Editing a minibinder against 3-oxoacyl-ACP synthase from Bacteroidales

Target sequence: MKLLKEIKIEPNKVFTDGQFNADLSGKTLVEIYRHICGTYPKFFKMDGLCKLGFVAAEWLLSDVSAEDKANSSVILFNHGGSVYTDRIYEDTIKDSENYFPSPAHFVYTLANIVTGEIAIRHKIYGETSFYILDNEDVMNAQPIEALIDESQSPLVLTGWVDYESETEFKAEIKLISK

Starting minibinder: MRYDVFVNDNGKVTELASDATAEEVDRIVDEVYEEVKEKGLPPKYVEIAFIIDGINIIEVVAIL

Every structure and binding effect described here is computed, and none has been measured.

What happens when the starting design, the first template, receives E15L+V60S? Predicted affinity is lower, and the mutant cannot be placed reliably on the target. Binder Glu15, in strand 2, had no lasting contact. Val60, in strand 4, lay against the target's Asn112 and Phe130 and formed a backbone hydrogen bond with Phe130. Serine offers less nonpolar surface and favors strands less than valine, which may explain the loss, though either edit could be responsible.

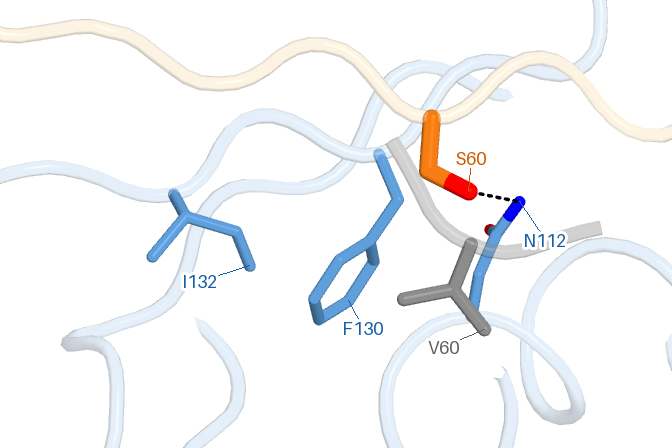
V60S beside target Asn112, Phe130 and Ile132, with the old side chain gray, the new one orange and the target's residues blue. These views use one predicted model apiece and draw its polar contacts as dashes; a bond that most other predictions lack is treated as absent in the text.

How does E15I+E59I compare with the same template? It comes out far behind in the prediction, with no dependable binding position. Binder Glu59, in strand 4, rested on target Tyr131, and isoleucine replaces its long, flexible side chain with a short, branched one. That may suit the ring poorly, but the accompanying edit at position 15 keeps the cause uncertain.

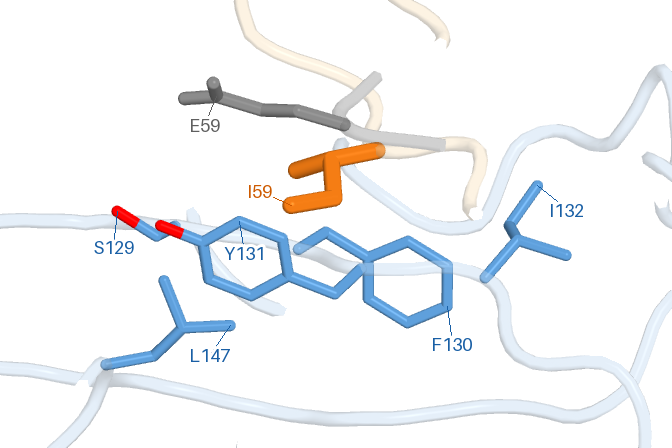
E59I laid onto the template's pose, near target Phe130, Tyr131 and Ile132.

What about D53E+E59K? Predicted affinity is higher, and this mutant becomes the template. The binder shifts, yet its loop residue 53 still touches target Pro143, and Lys59 takes over the contact with target Tyr131. Lysine can lay its carbon chain along an aromatic ring and bring a positive charge near the ring's face. That is a plausible benefit, although the gain belongs to the pair of edits.

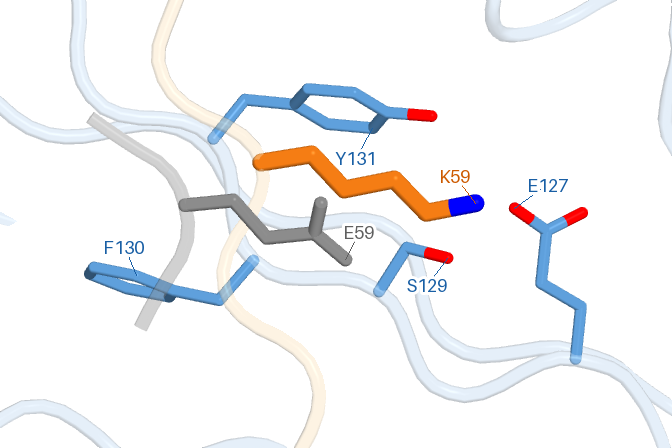
E59K with target Glu127, Ser129, Phe130 and Tyr131.

Where does K12I+K59Y leave the design? The mutant comes out behind in the prediction. Binder position 12, in strand 2, makes no regular contact in either form. Tyr59 meets target Phe130 and Ile132 instead of Tyr131, and the binder moves. Its Asn56 loses a hydrogen bond to target Asp134, and its Val60 loses side-chain contact with Phe130 and Ile132. The new ring seems to gain its contacts at the expense of the rest of strand 4.

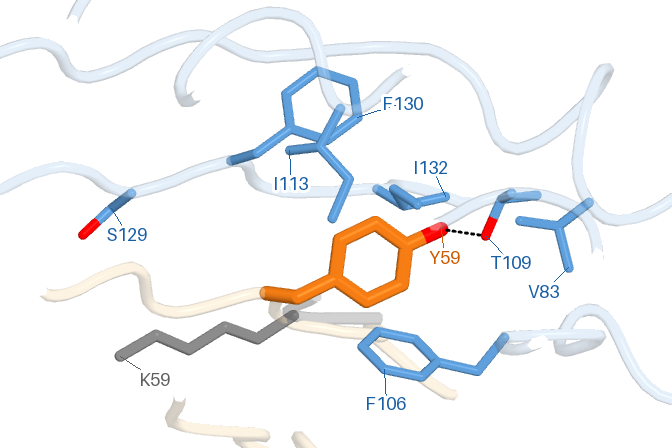
K59Y among target residues including Ile113, Phe130 and Ile132.

What does E53F do on its own? It lowers predicted affinity. Phe53 touches target Pro143, as glutamate did, but the binder repositions. Its Ala62 gains a backbone hydrogen bond with target Thr128, while its Ile52 leaves Pro143 and its Val60 leaves target Ile132. Aromatic rings often stack well on proline, but this one appears to disturb more useful packing than it adds.

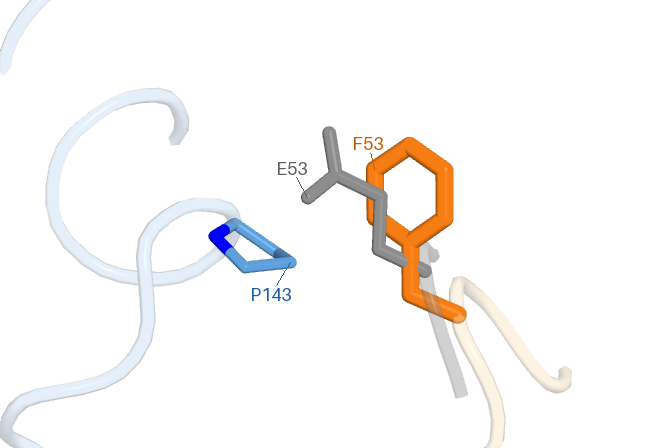
E53F next to target Pro143.

How does F50L fare, in the binder's strand 3? Predicted affinity is much lower, and the model finds no convincing arrangement for the complex. Phe50 only grazed target Tyr131, so direct contact hardly explains a loss this large. The ring may instead support the binder's own fold or its interface strand in a way that the smaller leucine cannot.

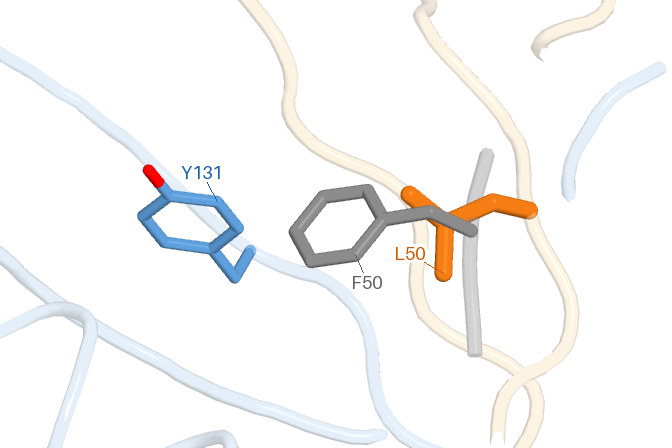
F50L near target Tyr131.

And E15M+F50E? This mutant also falls far behind in the prediction and has no well-defined placement. Binder Glu15 was not a steady part of the interface, while glutamate at 50 puts a charge where a hydrophobic ring brushed target Tyr131. The result fits a structural need for Phe50. However, every mutant with an edit at 15 has also lost ground, so a contribution from that position cannot be excluded.

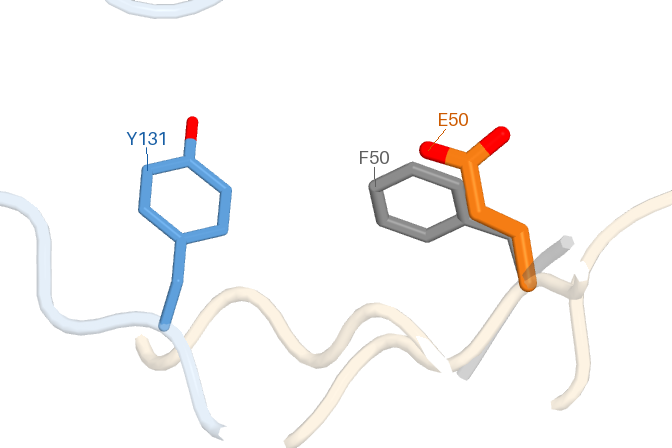
F50E laid onto the template's pose beside target Tyr131.

What follows from G11L+Y45F+I57W? Predicted affinity drops sharply, and the binding position becomes uncertain. Binder Gly11 sat in a loop without stable target contact, Tyr45 in strand 3 lay against target Ile113, and Ile57 in strand 4 nestled among target Tyr131, Leu133 and Leu147. Tryptophan may be too bulky for that hydrophobic patch. Losing a flexible loop glycine or the tyrosine hydroxyl could matter too, and these effects cannot be separated.

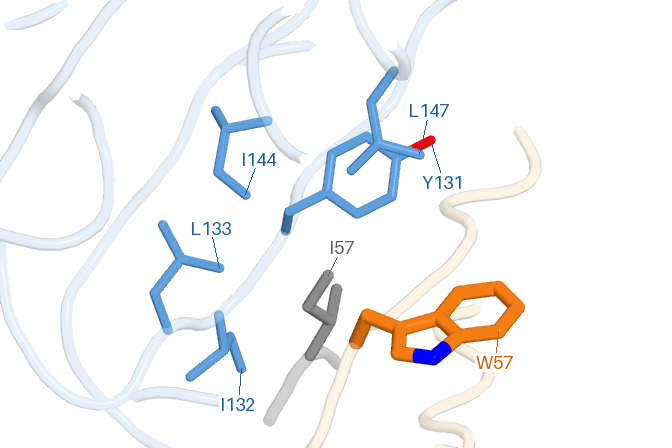
I57W laid onto the template's pose among target Tyr131, Leu133, Ile144 and Leu147.

What is the effect of E47Q+E53D+I58T? The mutant comes out ahead in the prediction and is the new template. In a shifted pose, binder Gln47 in strand 3 lightly touches target Val107, where glutamate had no consistent partner. Position 53 returns to aspartate and stays against target Pro143. Thr58, in strand 4, keeps the backbone hydrogen bond with target Ile132 but gives up isoleucine's side-chain packing there. Threonine suits strands, so it may preserve the pairing with less bulk, but the contacts do not show which edit helps.

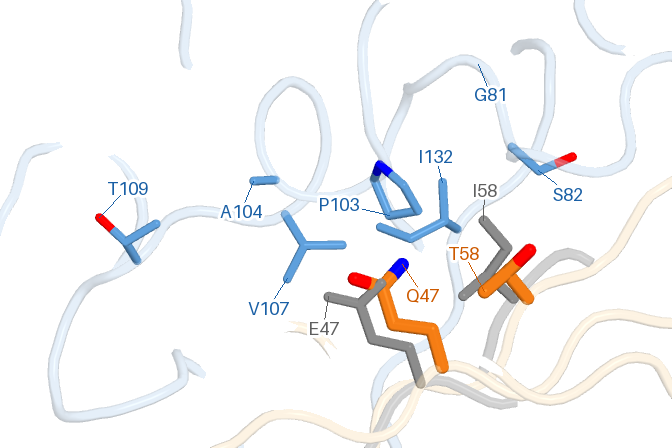
I58T and E47Q with nearby target residues including Val107, Thr109 and Ile132.

What does F6Y change, in the binder's strand 1? Predicted affinity rises, and the edit is carried into the template. Phe6 lay against target Val83, whereas Tyr6, after the binder shifts, lies against target His105. Tyrosine keeps the ring and adds a polar tip, which plausibly suits a histidine neighbor, although the modelled contact is packing rather than a hydrogen bond.

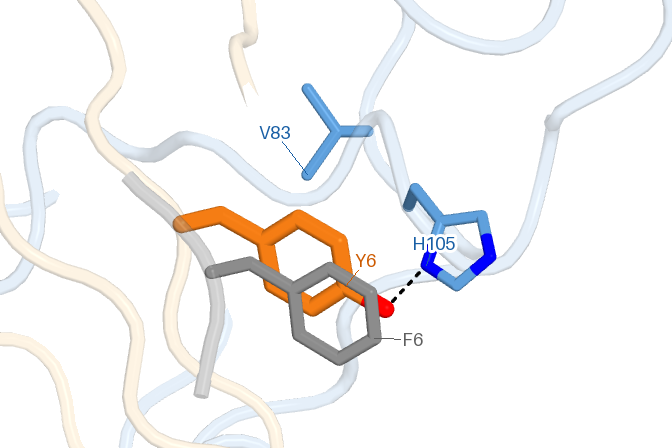
F6Y with target Val83 and His105.

How does Y45H turn out? It finishes far behind the template in the prediction. Binder Tyr45 covered target Ile113. His45 instead makes a hydrogen bond to the backbone of target Leu110, and the pose changes. A smaller, more polar ring apparently cannot replace tyrosine's packing against a hydrophobic side chain, even with a new hydrogen bond.

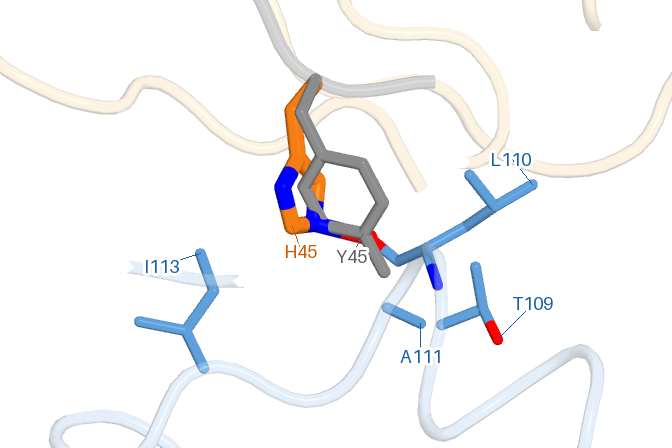
Y45H near target Leu110 and Ile113, with the old binder laid onto the new pose.

What comes of I52D+N56V+K59S? Predicted affinity is far lower, with no trustworthy model of the bound mutant. Each edit alters a binder residue with a target partner. Aspartate brings a charge to strand 3 where Ile52 met Pro143, valine cannot make the side-chain hydrogen bond that asparagine offers Asp134, and serine is much shorter than the lysine that lay along Tyr131. Any of these could contribute.

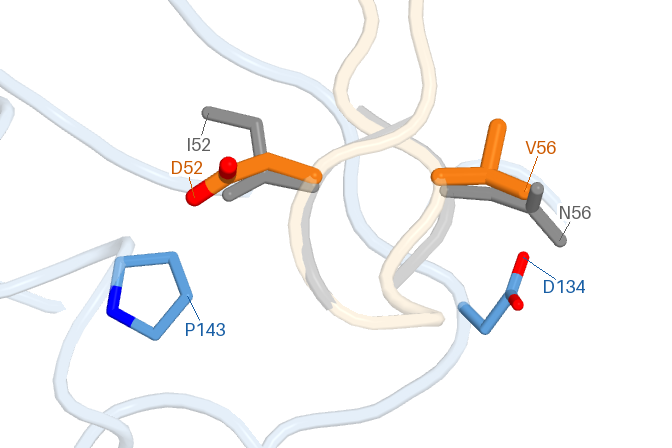
N56V and I52D laid onto the template's pose, with target Asp134 and Pro143.

How about I52W+V61R? The prediction puts this mutant well behind, by a large margin. Binder Trp52 keeps the contact with target Pro143 and reaches Ala146 and Leu147 as well. Position 61, in strand 4, has no persistent target contact before or after. As the binder moves, its Lys59 also gains a salt bridge with target Glu127. These added contacts do not explain the loss. Tryptophan may push the binder from a better fit, or arginine may unsettle its fold.

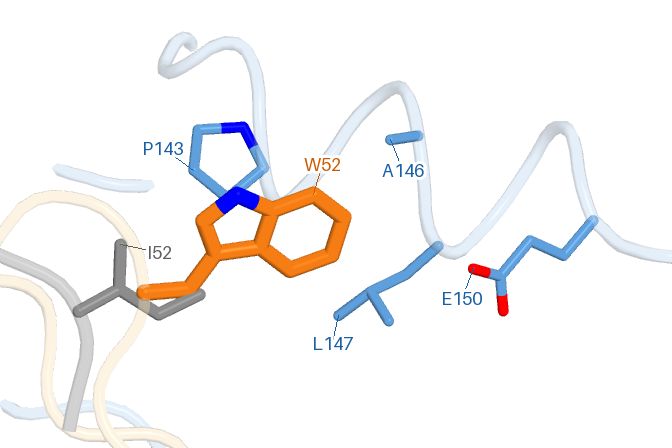
I52W with target Pro143, Ala146, Leu147 and Glu150, with the old binder laid onto the new pose.

What does N8L do, in strand 1? Predicted affinity is lower. Binder Asn8 rested against target Tyr108, but Leu8 only skims target Val107. The binder shifts and its Val60 picks up target Leu110, evidently without making up the difference. A compact polar amide seems to suit this target loop better than a nonpolar side chain.

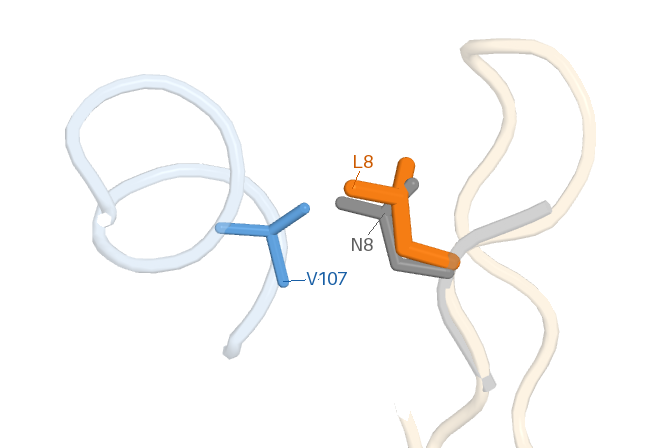
N8L near target Val107, with the old binder laid onto the new pose.

Where does Q47L+T58V land? Far behind, according to the prediction. In the current template, binder Gln47 lightly touches target His105 and Tyr108, while Leu47 brushes Val107 instead. Val58 retains the backbone hydrogen bond with target Ile132 and adds packing with Phe106 and Ile132, but binder Ile57 loses target Leu147 as the pose shifts. Both edits remove polar groups, and the resulting fit may draw Ile57 partly out of its hydrophobic patch.

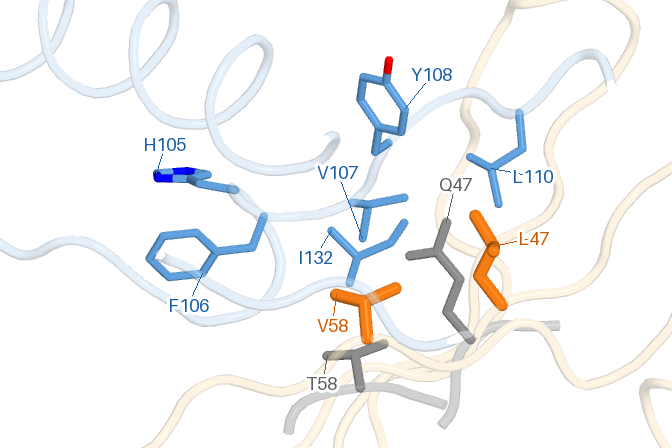
T58V and Q47L with target His105, Phe106, Val107, Tyr108 and Ile132.

And what of Q47L+T58M? Again, predicted affinity is much lower. Binder Leu47 now grazes target Ile132, and Met58 both touches that residue and keeps the backbone hydrogen bond to it. The binder moves, bringing its Pro42 against target Phe106. Both this mutant and the previous one carry Q47L, which makes losing glutamine a suspect, but both also replace Thr58, so neither edit is isolated.

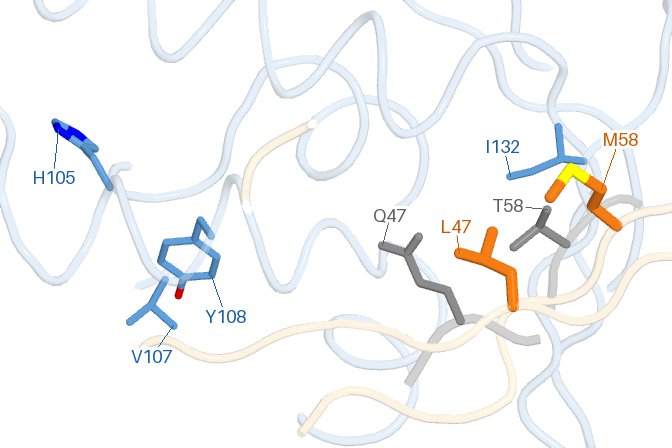
T58M and Q47L with target His105, Val107, Tyr108 and Ile132.

The best design overall is the template carrying F6Y+E47Q+I58T+E59K, with position 53 back at its original aspartate. Its predicted affinity is far higher than that of the start, and its interface is modelled with confidence.

Final minibinder: MRYDVYVNDNGKVTELASDATAEEVDRIVDEVYEEVKEKGLPPKYVQIAFIIDGINITKVVAIL

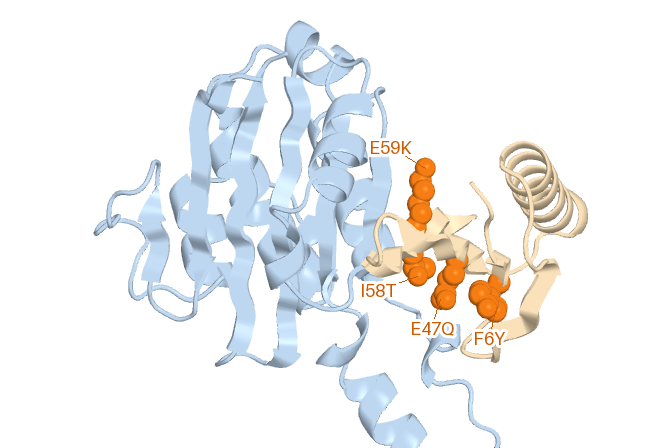
The final complex, with the target pale blue, the binder pale orange and the side chains that differ from the start as orange spheres.

For this target, the predictions favor a binder strand paired with the target's, through backbone hydrogen bonds from Thr58 to Ile132 and from Val60 to Phe130. Medium-sized hydrophobic side chains surround that pairing: binder Val60 on target Phe130, Ile57 among Tyr131, Leu133, Ile144 and Leu147, Ile55 on Val138 and Pro143, and Ile52 on Pro143. Binder Asn56 supplies a hydrogen bond to target Asp134, Lys59 lies along Tyr131, and an acidic residue at 53 sits beside Pro143.

Single edits give the clearest support to binder Tyr6 against target His105, Asn8 against Tyr108, Tyr45 against Ile113, and Phe50, whose role may be structural. Polar Gln47 and Thr58 are favored too, though only on the evidence of combined edits. The predictions argue against leucine at 8 or 50, histidine at 45 and phenylalanine at 53, and more tentatively against large rings at 52, 57 or 59. Extra contacts often accompany lower predicted affinity here, especially when the binder shifts and gives up packing it already had.